# A minibinder against mRNA interferase EndoA

The target is mRNA interferase EndoA from Eubacteriales.

Target sequence: MEMELKKYDIVIADFGEDEFAGEQAGVRPCVIIQNNTGNKHSCTTIVMALTTKIKKLRQPTHFLLIPGSDNGLRQESMVLGECIRQISKERIIGKIGSVENTDDRSEIKRVYNANFGED

Starting binder: QNEFYSAKEIINTLETLIDYLEDFQEAKKEGDGDGFTYRDLKQFIKLFQYLMKILAKNNSKDFAKAFQ

Computed backbone of the complex, before any changes:
Amino acid sequence: MEMELKKYDIVIADFGEDEFAGEQAGVRPCVIIQNNTGNKHSCTTIVMALTTKIKKLRQPTHFLLIPGSDNGLRQESMVLGECIRQISKERIIGKIGSVENTDDRSEIKRVYNANFGED
Amino acid sequence: QNEFYSAKEIINTLETLIDYLEDFQEAKKEGDGDGFTYRDLKQFIKLFQYLMKILAKNNSKDFAKAFQ
């Protein structure tokens, strides 16, 4: 059925097979970071991958997102600001929640900026 | 809605808390000027509060079983 996507939504997406070392692959949660005009009108969106493999907690492009009633996560998951990818909406299996906590939104914005804007 | 957390889930959160402390201790040893920041403290407290929440949720029914 038709899925409405908004910035800060947490979705499960299928990234497909790992064709090259280091690329994100498989079925995993991610957060929508594309603006809502794009989300409304494009067949694609832009995401940051999440991982439950918690390493390098203090890396500037990492933010540990804690499960909450808003985001739909069961386990703490690291937002990977260095793992930005445009994906087809067809890769999205379903929506599990949305980041509504304002501090968490600020941290997601910070890790995006840490990857692009801090140097 | 699953209202219980497994011992593995609790241990994973505990290990994450320990990783925070180890990362801070390693940065202090190396003389890293950044050290333990206010942002690090906020995240540590949030994770600790989350751990307390899941332990409290288990406490009502199967808390002892989660630690066997």
């Amino acid at each position: 059925m038709e899925m409405e996507l908004k910035k800060y939504d947490i979705v499960i997406a299928d990234f497909g097979e790992d064709e090259f070392a280091g690329e994100q692959a498989g079925v995993r949660p991610c957060v929508i970071i594309q603006n809502n005009t794009g989300n409304k009108h494009s067949c694609t969106t832009i995401v940051m991958a999440l991982t439950t493999k918690i390493k390098k907690l203090r890396q500037p492009t990492h933010f540990l997102l804690i499960p909450g009633s808003d985001n739909g996560l069961r386990q703490e998951s690291m937002v990977l600001g260095e793992c930005i990818r445009q994906i087809s909406k067809e890769r999205i299996i379903g929506k599990i929640g949305s980041v509504e906590n304002t501090d968490d939104r600020s941290e997601i914005k910070r890790v995006y900026n840490a990857n692009f804007g801090e140097d | 809605q699953n209202e219980f957390y497994s011992a593995k889930e609790i241990i994973n959160t505990l290990e994450t808390l320990i990783d925070y402390l180890e990362d801070f201790q390693e940065a202090k040893k190396e003389g890293d000027g950044d050290g333990f920041t206010y942002r690090d403290l906020k995240q540590f407290i949030k994770l600790f509060q989350y751990l307390m929440k899941i332990l409290a949720k288990n406490n009502s029914k199967d808390f002892a079983k989660a630690f066997q």

All structures and effects on binding described here are computed, so they are plausible estimates and not measurements.

## The two helices and the N-terminal loop

The first mutant changes K to R at position 42 of the binder and is predicted to bind about as well as the starting design. K42, in the second helix, only grazes target D103, while the arginine forms a salt bridge with target E107. The new charge pair brings no evident benefit and is not kept.

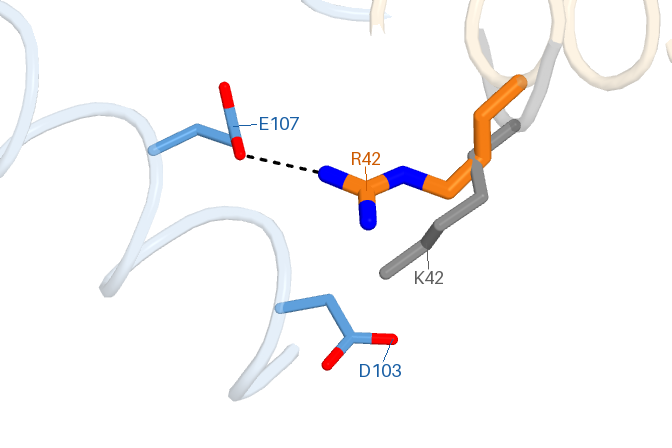
K to R at position 42 is shown with target D103 and E107, with the old side chain in gray, the new one in orange and target residues in blue. The close-ups each come from a single predicted structure, whose polar contacts are dashed; a bond that most other predictions lack is treated as absent in the text.

Pairing N to V at position 2 with F to W at position 24 also leaves predicted binding about the same. In the N-terminal loop, valine loses the backbone hydrogen bond that N2 makes to target R74. In the first helix, tryptophan skims target R58 just as phenylalanine does. Elsewhere, binder K46 gains packing against target I66 and binder G35 loses its backbone bond to target R58. Neither mutation is retained.

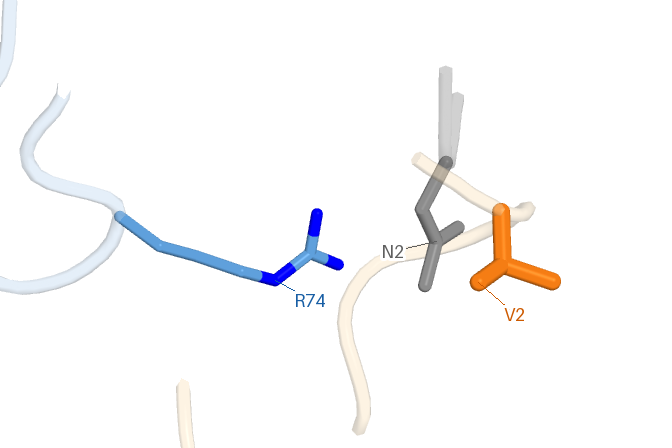
N to V at position 2 is shown beside target R74.

A mutant with D to Y at position 23 and L to Y at position 47 is predicted to bind worse. Originally, D23 lies at the fringe of target L57 and R58, and L47 rests against target L64. The mutant cannot be placed reliably, so its contacts are unknown. Tyrosine may be too bulky at position 47, but either mutation could be responsible.

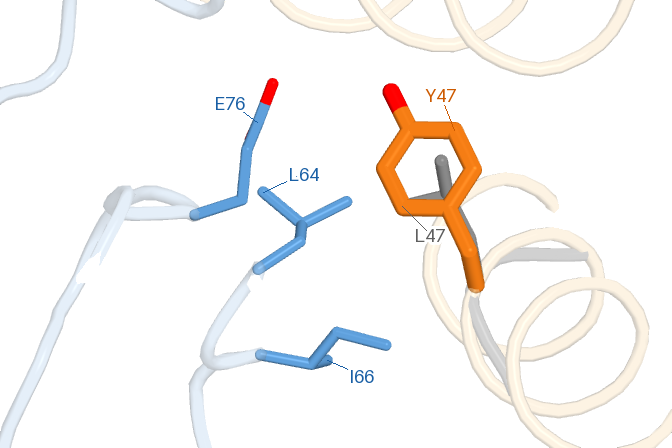
L to Y at position 47 is shown with target L64, I66 and E76.

Four mutations come together next: E to D at position 9, D to S at position 34, K to R at position 46 and Y to E at position 50. The set is expected to hurt, and it yields no trustworthy pose. D34 has no stable contact to lose, but E9 pairs with target R74, K46 pairs with target D104, and Y50 lies against target I66 and P67. Reshaping two salt bridges while putting a charge against nonpolar residues offers several possible causes.

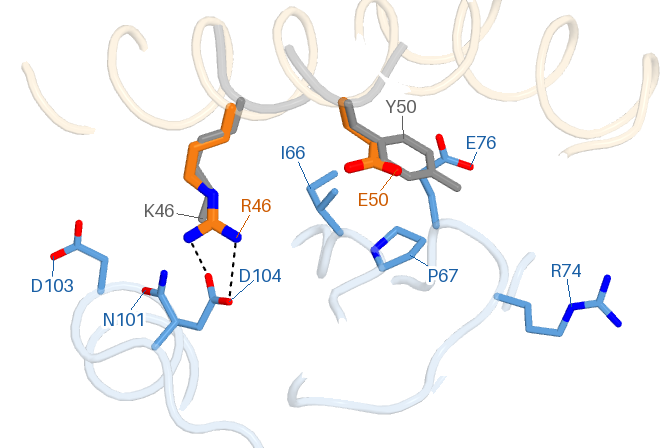
Y to E at position 50 and K to R at position 46 appear with target residues including I66, P67 and D104.

Changing D to N at position 19 makes no appreciable difference by the score. The aspartate sits at the edge of target I54 and L57, whereas asparagine, whose amide can donate a hydrogen bond, bonds to the backbone of I54. That bond may merely replace one to water, and the mutation is set aside.

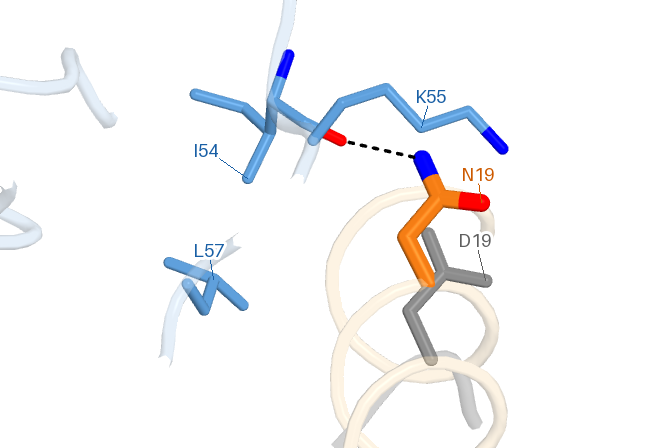
D to N at position 19 is shown with target I54, K55 and L57.

With N to V at position 12, predicted binding is again level. N12 brushes target Q75 and E76, and valine settles against Q75. This added packing seems to matter little, so the starting design remains the best design so far.

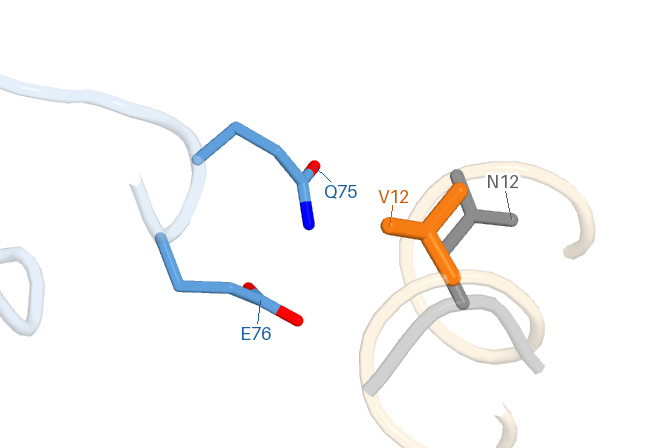
N to V at position 12 is shown with target Q75 and E76.

Combining E to L at position 9 with L to Y at position 47 gives a mutant that is inferior by the score. No dependable pose emerges. Leucine cannot reproduce the salt bridge from E9 to target R74, and tyrosine puts a larger, more polar group beside target L64. Both mutants containing Y47 fare worse, though neither isolates it.

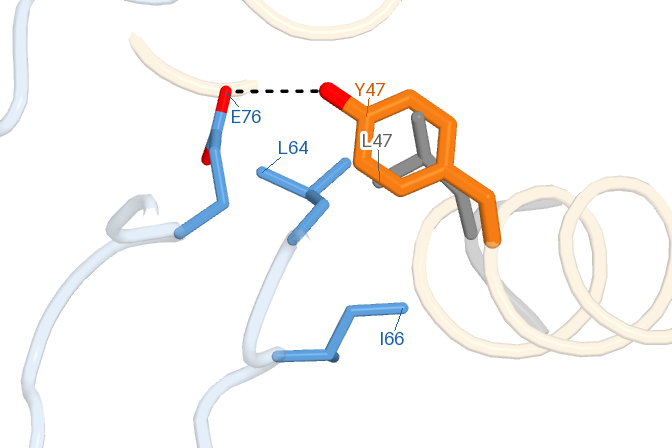
L to Y at position 47 appears among target L64, I66 and E76.

## Around target R58 and R74

Mutating F to D at position 36 is expected to help, and this mutant becomes the best design so far. F36, in the second helix, has only glancing contact with target R58, and the aspartate has no steady partner. Binder Y20 gains packing against target L64, while target R58 loses its backbone bond with binder G35 and its salt bridge with binder D40. These contacts do not readily explain the gain, though an acid may suit the surroundings of an arginine better than a poorly buried ring does.

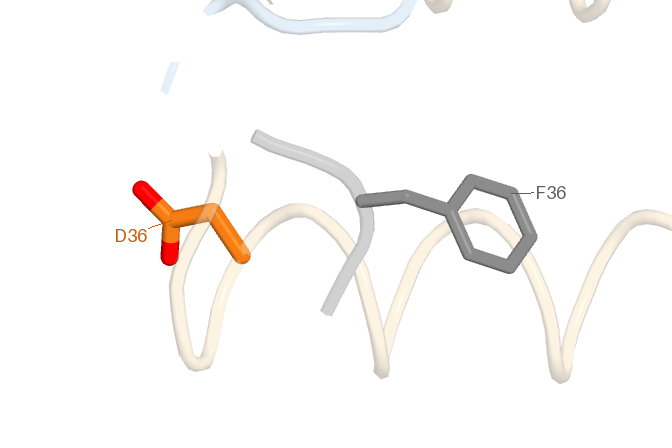
F to D at position 36 is shown with the old binder laid onto the new pose and no target residue near enough to draw.

The next mutant carries N to D at position 12, D to L at position 23, Y to H at position 50 and K to V at position 61. It is predicted to bind better, and all four mutations are carried forward. Where D23 leans only on target R58, leucine reaches both L57 and R58, a sensible match for their nonpolar carbons. H50 preserves ring packing against target I66 and P67, but lacks the bond that Y50 makes by this stage to the backbone of target R74.

Position 12 remains marginal, and position 61 has no steady contact either way. Binder Y5 gains a hydrogen bond to the backbone of target R74, binder E9 and T13 gain bonds to target Q75, and binder Q43 comes away from target F63. The credit cannot be assigned to any one mutation.

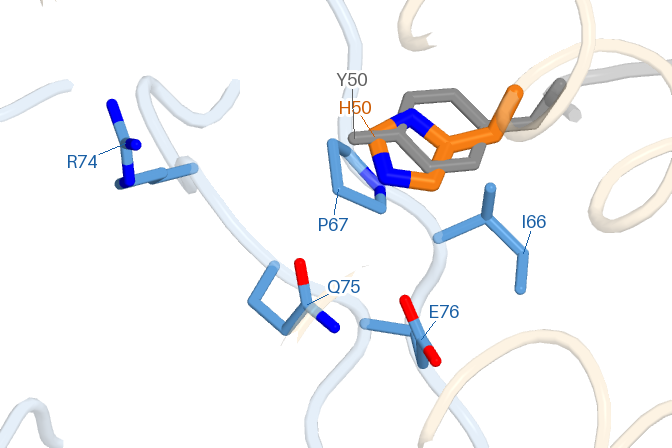
Y to H at position 50 is shown with target I66, P67, R74, Q75 and E76.

E to M at position 9, together with D to K at position 32, is predicted to bind far worse. Both acids form salt bridges in the best design so far, E9 with target R74 and the loop residue D32 with target R58. The mutant's placement is uncertain, but removing one charge pair and making the other repulsive could account for the drop.

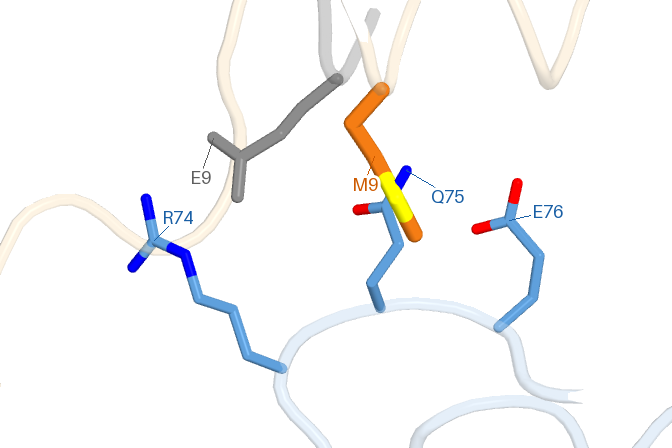
E to M at position 9 is laid onto the earlier design's pose beside target R74, Q75 and E76.

Trimming F to A at position 4 is expected to be neutral. Either residue bonds to target R74 through the backbone, which suggests that the ring is dispensable. Binder D36 gains packing and a salt bridge with target R58 without a net benefit, and F4 stays.

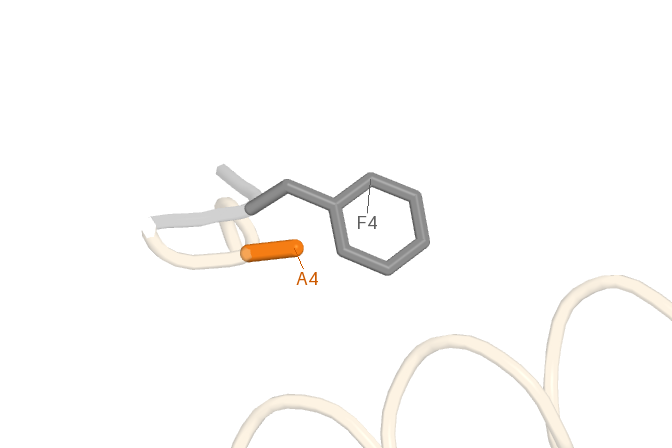
F to A at position 4 is shown with no target residue close enough to draw.

## The second helix near target L64, I66 and D104

On its own, L to Q at position 47 is inferior by the score. L47 now nestles against target I66 and E76, and glutamine trades that packing for a hydrogen bond to E76. Binder T16 also bonds to E76 and binder D36 engages target R58, but binder T13 loses its hold on E76 and binder Y5 its bond to target R74. The new polar contacts apparently do not make up for a snug hydrophobic fit.

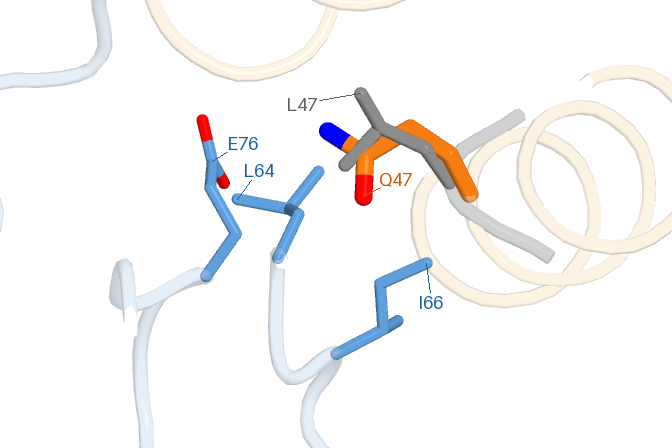
L to Q at position 47 is shown with target L64, I66 and E76.

Joining K to R at position 42 with K to M at position 46 is expected to hurt greatly. In the best design so far, K42 pairs with target D103 and K46 with target D104, while the mutant finds no convincing pose. Since R42 alone is neutral in the starting design, the lost charge at position 46 is the likelier cause.

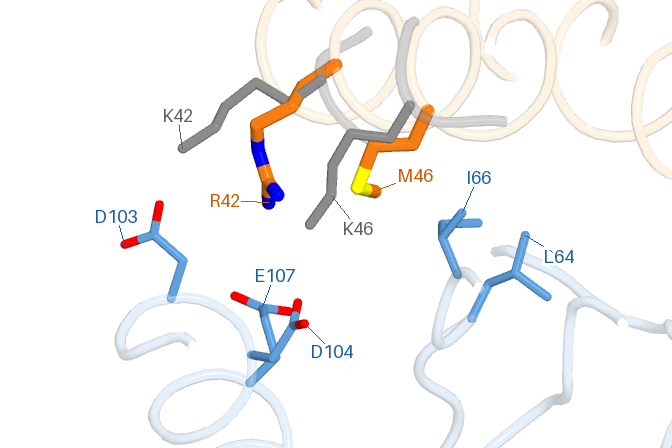
K to M at position 46 and K to R at position 42 are laid onto the earlier design's pose near target L64, I66, D103, D104 and E107.

Another mutant combines D to H at position 12, L to F at position 23, Q to M at position 43 and L to N at position 47. It is far inferior by the score and cannot be positioned with confidence. D12 has little contact to lose, but phenylalanine may fit target L57 and R58 less well than leucine. Methionine lacks the amide with which Q43 bonds to the backbone of target L64, and asparagine makes position 47 polar. Their separate effects are unresolved.

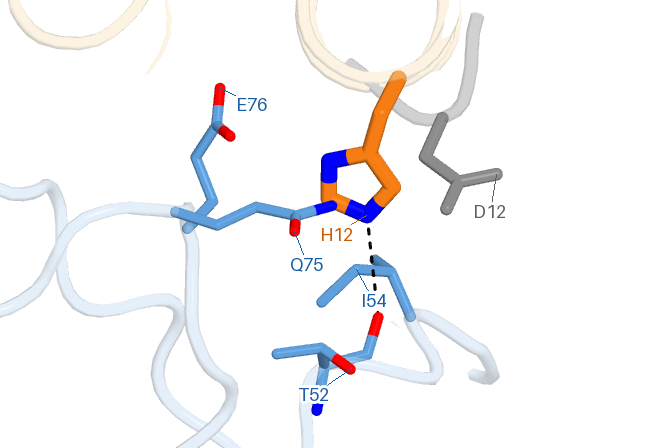
D to H at position 12 is shown with target T52, I54, Q75 and E76.

## The charged residues around the site

A mutant with E to I at position 3 and A to D at position 27 is superior by the score and becomes the best design so far. Position 3 only skirts target R74 before and after. A27 has no lasting contact, whereas aspartate forms a salt bridge from the first helix to target R58. That bridge is a plausible explanation, although the two mutations are not tested apart.

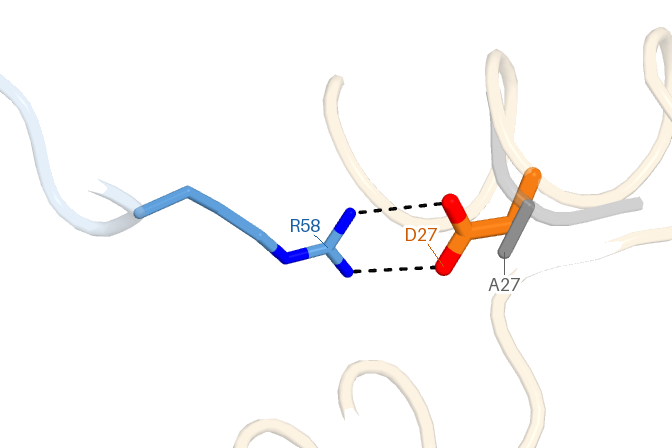
A to D at position 27 is shown with target R58.

Making E to M at position 9 alongside Q to A at position 43 is expected to hurt severely. Methionine lies against target R74 and Q75 and keeps the backbone bond to Q75, but the salt bridge is gone, as is the bond from binder Y5 to R74. Alanine gives up the hydrogen bond to the backbone of target L64. Each helix loses a polar anchor, and both losses may contribute.

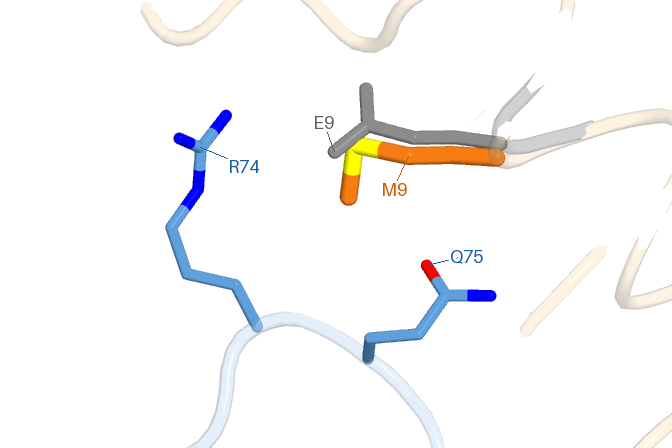
E to M at position 9 is shown with target R74 and Q75.

The single mutant K to M at position 46 is predicted to bind far worse. Lysine lays its hydrocarbon stem against target I66 and pairs its charged tip with target D104. Methionine has similar bulk but no charge, and no reliable pose results. The salt bridge therefore appears important, and its loss could also explain the earlier result with R42 and M46 together.

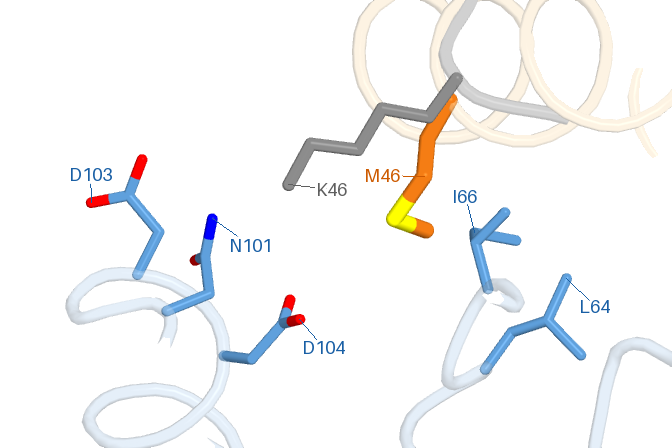
K to M at position 46 is laid onto the earlier design's pose with target residues including I66 and D104.

Together, Y to E at position 5 and R to H at position 39 are expected to hurt. Y5 rests on target R74 and bonds to its backbone, while glutamate holds no steady contact. The nearby backbone bonds from binder F4 and E9 disappear too. Histidine avoids the close approach of R39 to the like-charged target R110, but loses the packing there and exchanges a salt bridge with target E107 for a hydrogen bond and packing. Either site could carry the cost.

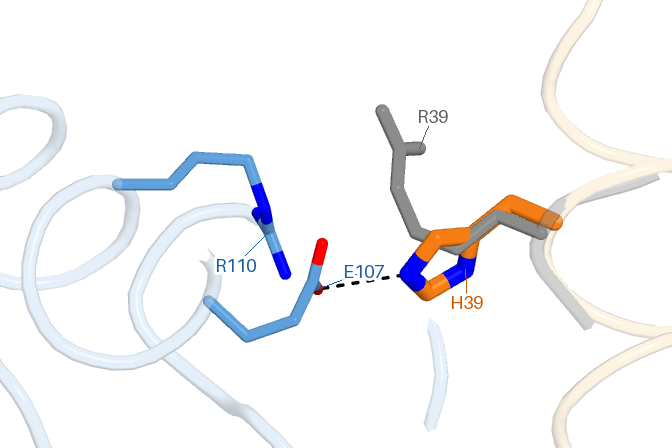
R to H at position 39 is shown with target E107 and R110.

Changing only E to Q at position 9 gives a mutant predicted to bind worse. Glutamine keeps the contacts with target Q75 and adds a hydrogen bond there, and binder T13 gains a backbone bond to target E76. However, target R74 loses both its salt bridge and its bond from binder Y5. Because the two side chains are so alike in shape, the result points to a need for negative charge.

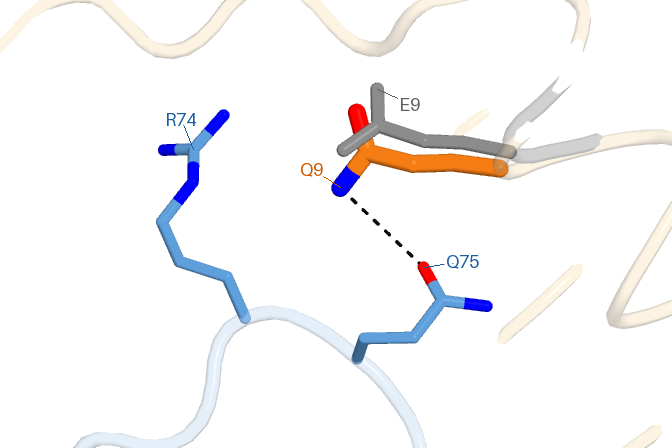
E to Q at position 9 is shown with target R74 and Q75.

## The interface as a whole

The best design overall is the mutant that adds I3 and D27 to the previously retained D12, L23, D36, H50 and V61. It is predicted to bind far better than the starting design, with a confidently modelled interface.

Final binder: QNIFYSAKEIIDTLETLIDYLELFQEDKKEGDGDGDTYRDLKQFIKLFQHLMKILAKNNSVDFAKAFQ

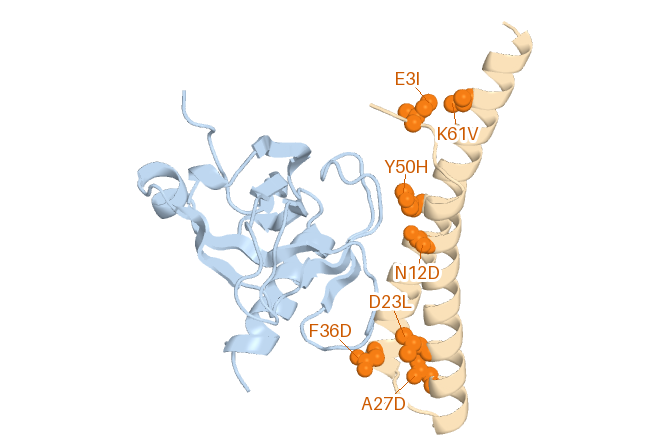
The final complex is shown with the target in pale blue, the binder in pale orange and the side chains that differ from the start as orange spheres.

The predictions favor matched charges around a compact nonpolar patch. Single mutations give the clearest support to three binder residues: E9 against target R74, K46 against target D104, and a hydrophobic L47 against target I66 and E76. Near target R58, aspartate is preferred to phenylalanine at binder position 36, while binder D27 and L23 are supported only as parts of combined changes.

The rest of the modelled interface uses rings and hydrogen bonds. Binder Y5 meets target R74, binder Y20 covers target L57 and L64, and binder H50 covers target I66 and P67. Binder T13 bonds to target E76 and binder Q43 to the backbone of target L64, with binder R39 adding a salt bridge to target E107. These look worth preserving, though none is tested alone.

The predictions argue against neutralizing position 9 or 46 and against making position 47 polar or, less certainly, bulky. Extra contacts at positions 12, 19 and 42 bring no evident gain, and new hydrogen bonds are not expected to repay the loss of the central salt bridges or leucine packing.